Nanobody mutations at the surface of a Streptomyces cyclase

The nanobody covered a patch of a Streptomyces cyclase made up of a strand with exposed backbone, an arginine-bearing loop beside it, and a largely hydrophobic stretch running from another loop into a helix. All structures and binding effects described here were computed, and none was measured.

Target sequence: MRHVVLHALADGLAPAEVYRRISDFRRYPEYSDTFREVRVEPPLPDGSTVSDWTVEFRGGLMRWRERDTYAPETFSLAFEQLSGDFQSFEGSWRCEPHGGGTLVVFTAAFDLGIPSLAEILDPVAESTVRTNIARVLRGLADAEVIDERATAARG

Starting nanobody: QVQLQESGGGLVQPGGSLRLSCAASGFTFSSYAMNWVRQAPGEGREWVSSIWPPDDETYYADSVKGRFTIARDNVKNTLYLLMDSLKSDDTAVYYCARLDLKGFGFHSIKVSWGQGTQVTVSS

Residues were numbered sequentially along each chain, without an antibody numbering scheme. In the starting model, the binder's CDR3 paired with the backbone of target L61, while CDR2 lay against target R58 and the helix around V124. Each mutant was compared with the parent sequence, meaning the best design at that point.

Mutant 1. Carrying E57Y, the binder was predicted to bind worse than the parent sequence. The CDR2 glutamate had formed a salt bridge with target R58, which a neutral tyrosine could not replace. The mutant could not be placed reliably on the target, so the lost charge pair was only a likely cause.

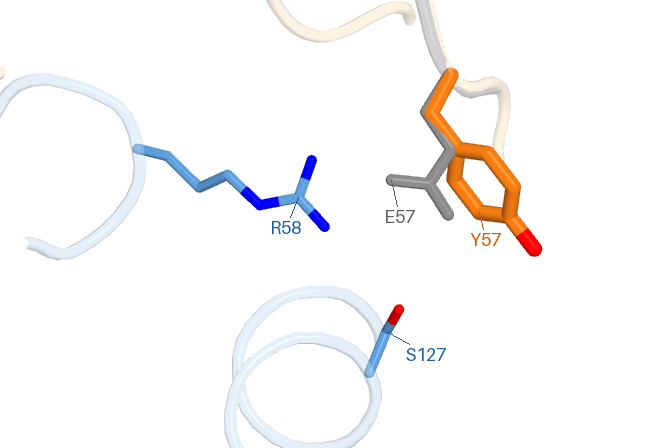
E57Y overlaid on the parent pose near target R58 and S127, with the old side chain gray, the new one orange and target residues blue. The close-ups each come from a single predicted structure, whose polar contacts are dashed; the text counts only contacts that most of the models share.

Mutant 2. With W52F in place, modelled engagement of the target was weaker. The CDR2 tryptophan had rested against target R58, L121 and V124. A smaller ring may have filled that space less well in this sequence background, although no dependable binding geometry emerged to confirm it.

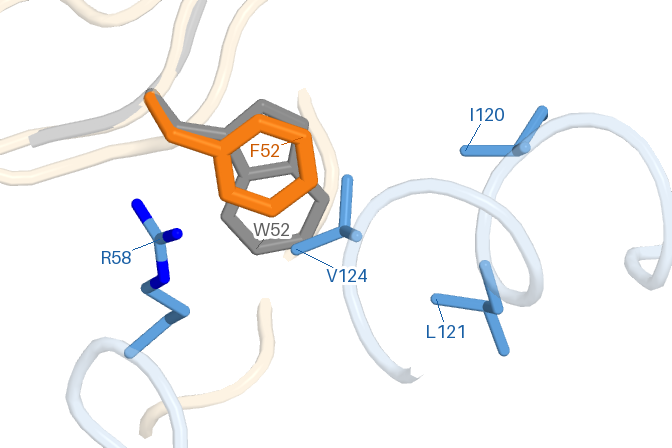
W52F overlaid on the parent pose, with target R58, I120, L121 and V124.

Mutant 3. For W52S/G105D/F106G, predicted binding deteriorated sharply. Binder F106 had sat among target F57, M62, L112, I114 and L121, and the backbone of binder G105 had hydrogen-bonded to target L61 and D85. The mutations stripped away the aromatic side chains at 52 and 106 and introduced an acid where it might repel target D85. Any of these could have contributed, and the complex had no well-defined arrangement.

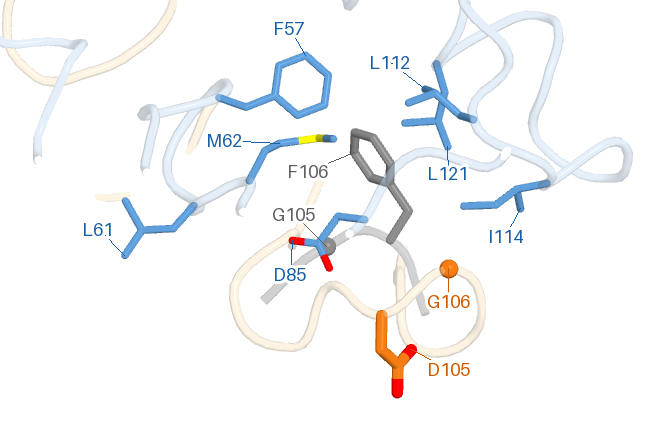
F106G and G105D with target F57, L61, M62, D85, L112, I114 and L121.

Mutant 4. Carrying W52I/E57W/F104A, the binder was expected to bind less well than the parent sequence. It gave up the tryptophan against the target helix, the charge paired with target R58, and the CDR3 ring lying on target L61 and R63. Its position on the target was uncertain, and the effects could not be separated.

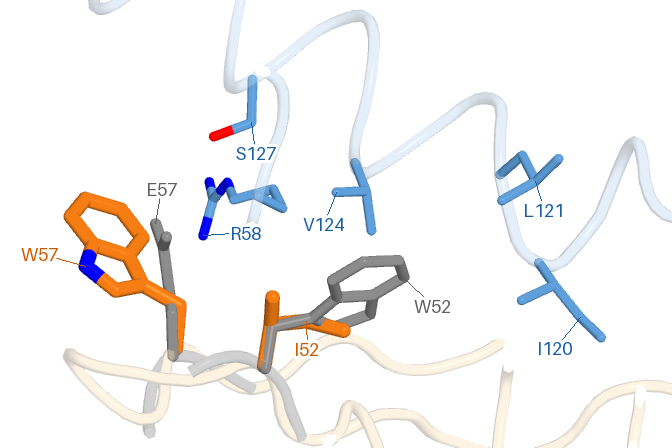
W52I and E57W overlaid on the parent pose, with target R58, I120, L121, V124 and S127.

Mutant 5. With Y59V/K102N/V111M in place, the target was predicted to be engaged less well. Binder Y59 had lain along target P123, V124 and S127 and hydrogen-bonded to the serine, whereas the short, nonpolar valine reached only P123. Binder residues 102 and 111 lost their glancing contacts with target G59 and L117, respectively. A new salt bridge from binder D55 to target R58 apparently did not compensate.

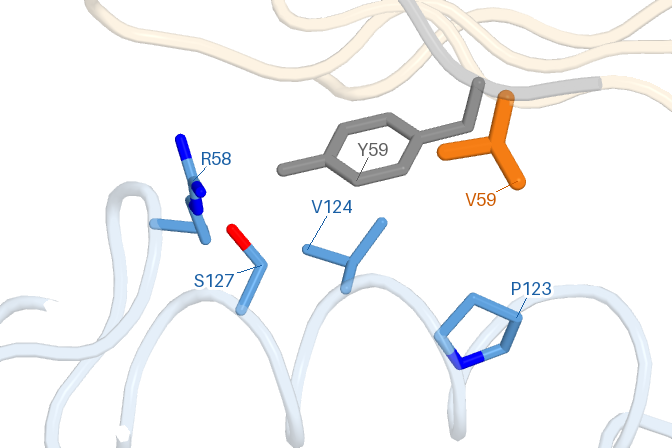
Y59V with target R58, P123, V124 and S127.

Mutant 6. For L101Y/F104M/I109W, computed binding declined. In the parent sequence, these CDR3 residues had met target F57, the L61 and R63 pair, and L117, respectively. Bulky rings at binder positions 101 and 109 may have crowded the interface, but the model was too uncertain to show new contacts.

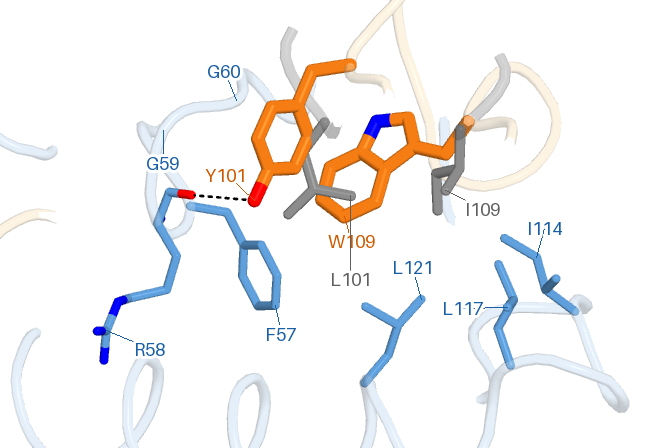
I109W and L101Y with target F57, R58, G59, G60, I114, L117 and L121.

Mutant 7. Carrying F104Q, the binder was predicted to bind much like the parent sequence. Glutamine exchanged the ring's packing against target L61 and R63 for a hydrogen bond to R63. Binder H107 gained contact with target D85 and binder I109 with target L121, while binder L101 left target F57. The changes seemed to balance, and the mutation was not kept.

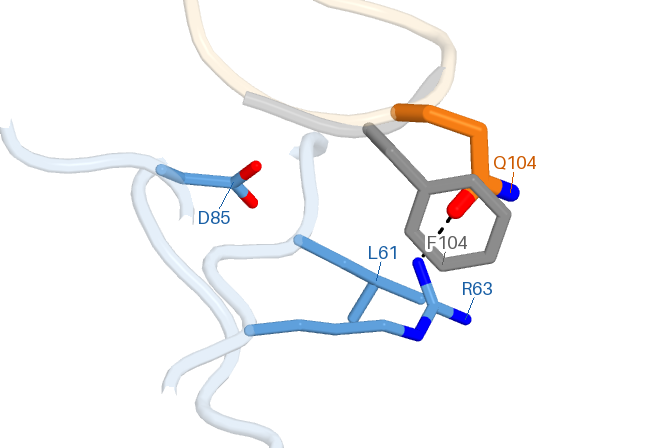
F104Q with target L61, R63 and D85.

Mutant 8. With W52F/Y59Q/I109V in place, modelled engagement improved, and this became the parent sequence. Binder F52 kept target R58 and V124 but released L121, which binder V109 now reached along with L117. Binder Q59 rested on target S127 without the tyrosine's hydrogen bond. The nanobody shifted, bringing its V37, L99 and V111 against target I120 in place of its W47, and drawing its L101 off target F57. The smaller side chains may together have allowed a better seating, since W52F alone had been unfavorable.

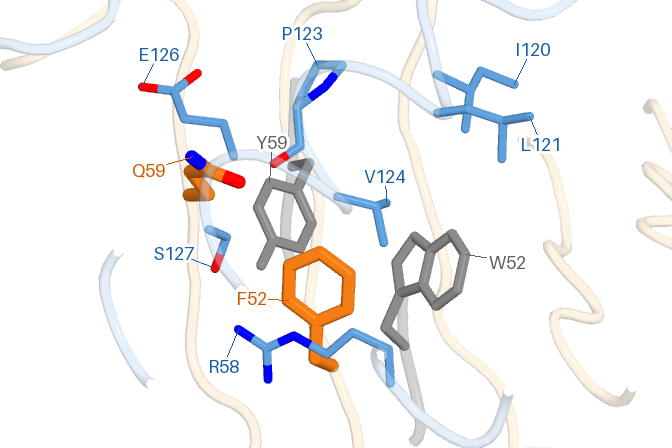
W52F and Y59Q with target R58, I120, L121, P123, V124, E126 and S127.

Mutant 9. For the reversion F52W, predicted binding deteriorated. Tryptophan met target R58 and V124 just as phenylalanine had, but binder Q59 lost its contact with target S127. The preferred ring size thus appeared to depend on context, with phenylalanine favored once the binder carried Q59 and V109.

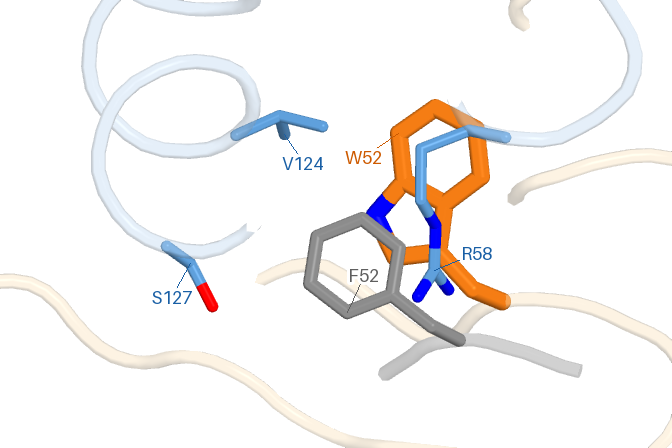
F52W with target R58, V124 and S127.

Mutant 10. Carrying A33S, the binder was predicted to bind better, and the mutation joined the parent sequence. The CDR1 alanine had made no consistent target contact, and serine only grazed target R58. Binder N35 replaced binder V37 and W113 against target I120, and binder L99 gained target V124. The benefit may have come from this repacking, as the serine's own contact explained little.

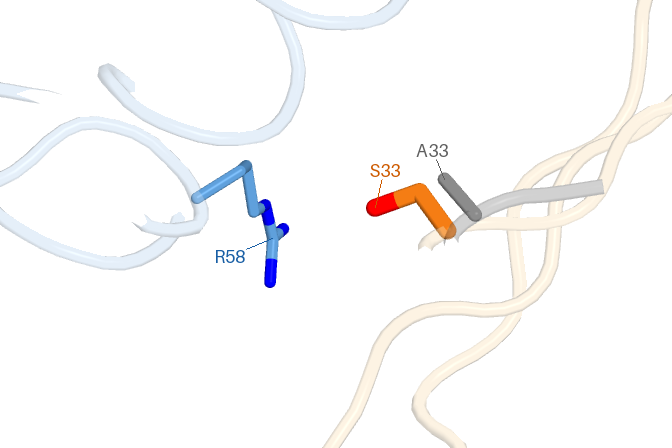
A33S with target R58.

Mutant 11. With L101A in place, the target was expected to be held less well. In the parent sequence, this CDR3 leucine had leaned on target R58, whereas alanine only brushed target R58, G59 and G60. A methyl group was probably too short to provide the same packing along the arginine.

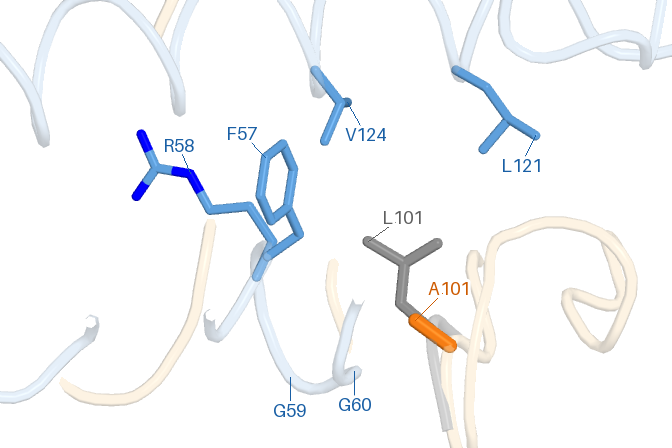
L101A with target F57, R58, G59, G60, L121 and V124.

Mutant 12. For E57L, computed binding worsened. The glutamate's salt bridge to target R58 and hydrogen bond to target T131 gave way to nonpolar contact with target R58 and V124. The binder moved: its W47 gained target E119 and I120 and its F52 gained I120, but its N35 left I120 and its R45 lost a salt bridge to E119. As with tyrosine, a neutral side chain seemed a poor substitute for the acid.

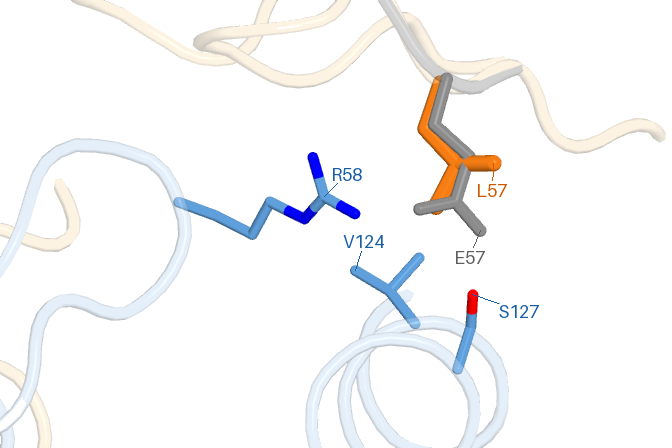
E57L with target R58, V124 and S127, the parent binder overlaid on the new pose.

Mutant 13. Carrying F52W, now alongside S33, the binder was predicted to bind far worse than the parent sequence. Phenylalanine had contacted target R58 and V124, while the tryptophan mutant found no reliable placement. The arrangement adopted after A33S may have left even less room for the larger ring.

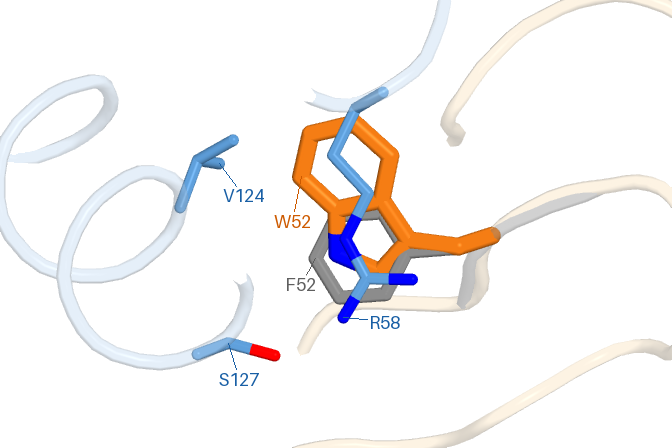
F52W overlaid on the parent pose, with target R58, V124 and S127.

Mutant 14. With S33E/G103Y/G105I in place, modelled engagement was much weaker. Both CDR3 glycines had made backbone hydrogen bonds with target L61, and neither replacement kept a steady hold on the target. Binder F52 also lost target V124. Gains included a salt bridge from binder E33 to target R58 and a hydrogen bond from binder Q59 to target S127. Bulky side chains plausibly disrupted the strand pairing, although no mutation here was tested alone.

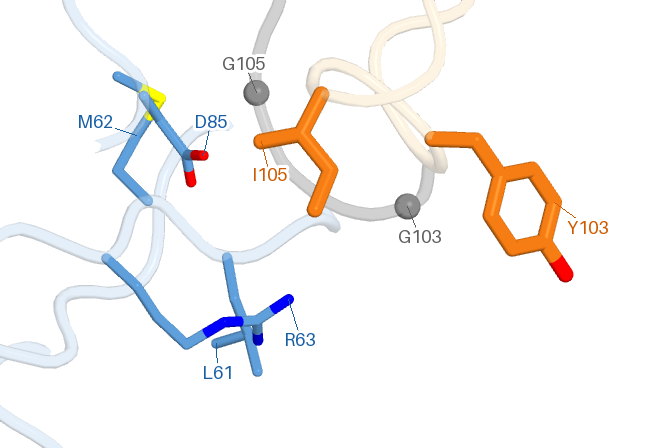
G105I and G103Y with target L61, M62, R63 and D85.

Mutant 15. For A97F/L101T/H107F, predicted binding fell steeply. Binder A97 had just reached target I120, while binder L101 and H107 had lain against target R58 and I114, respectively. A ring at 97 might have crowded target I120, and threonine might have covered the arginine poorly, but without a trustworthy model of the complex the cause remained open.

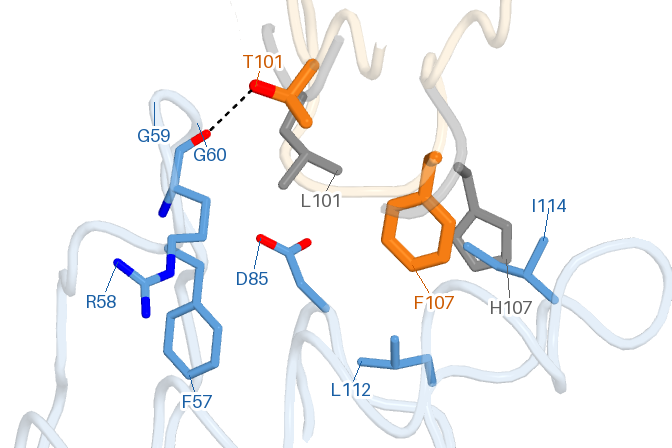
L101T and H107F with target F57, R58, G59, G60, D85, L112 and I114.

Mutant 16. Carrying N35L, the binder was predicted to bind better than the parent sequence, and the mutation was kept. Asparagine had pressed against target I120, whereas leucine only skimmed I120 and V124. Binder W113 regained target I120 as binder V111 left it, and binder R45 lost its packing against target E119. Removing a polar amide beside a hydrophobic patch may have helped, though the contacts alone did not explain the gain.

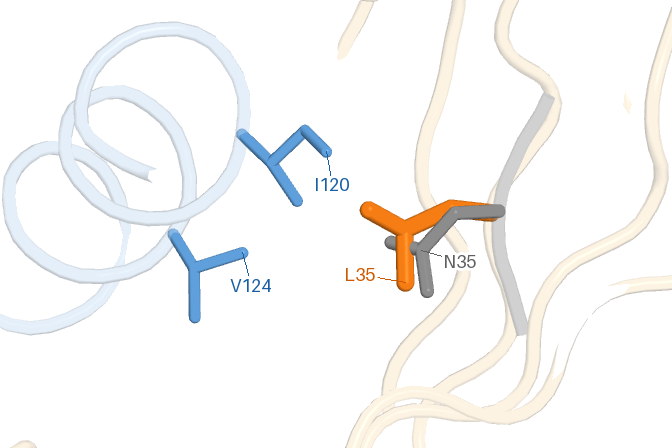
N35L with target I120 and V124.

The best design overall carried A33S/N35L/W52F/Y59Q/I109V. It was predicted to bind far better than the starting nanobody, with a confidently modelled interface.

Final nanobody: QVQLQESGGGLVQPGGSLRLSCAASGFTFSSYSMLWVRQAPGEGREWVSSIFPPDDETQYADSVKGRFTIARDNVKNTLYLLMDSLKSDDTAVYYCARLDLKGFGFHSVKVSWGQGTQVTVSS

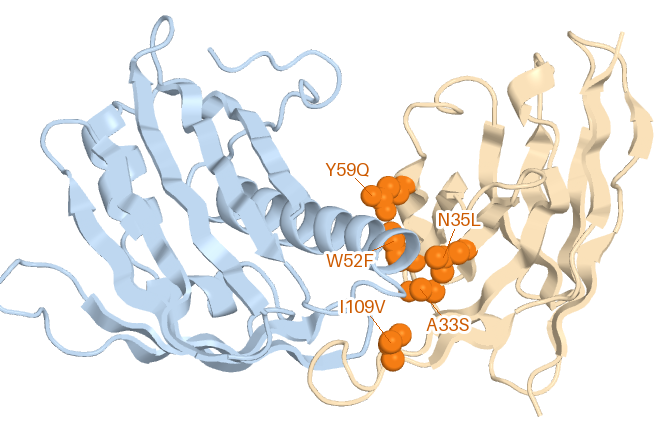
The final complex, with the target pale blue, the binder pale orange and side chains that differ from the start shown as orange spheres.

The predictions favored a binder whose CDR3 paired with the backbone of target L61 through glycines at 103 and 105, with an aromatic residue at 106 seated among target F57, M62, L112, L121 and A125. Binder position 104 accepted either phenylalanine or glutamine. Target R58 was best served by an acid at binder position 57, which also hydrogen-bonded to target T131, together with leucine at 101 and serine at 33. Along the target helix from I120 to S127, the favored binder surface was mostly hydrophobic, comprising L35, W47, F52, L99, V109 and W113, with the polar Q59 beside the target serine.

The predictions disfavored removing the binder's charge at 57, shortening its L101, and restoring tryptophan at 52 once Q59 and V109 were present. They also went against combinations that replaced the strand-pairing glycines, removed F106 or added large rings to CDR3. Phenylalanine at 52 was favored only in the company of Y59Q/I109V, so those mutations were best carried as a set.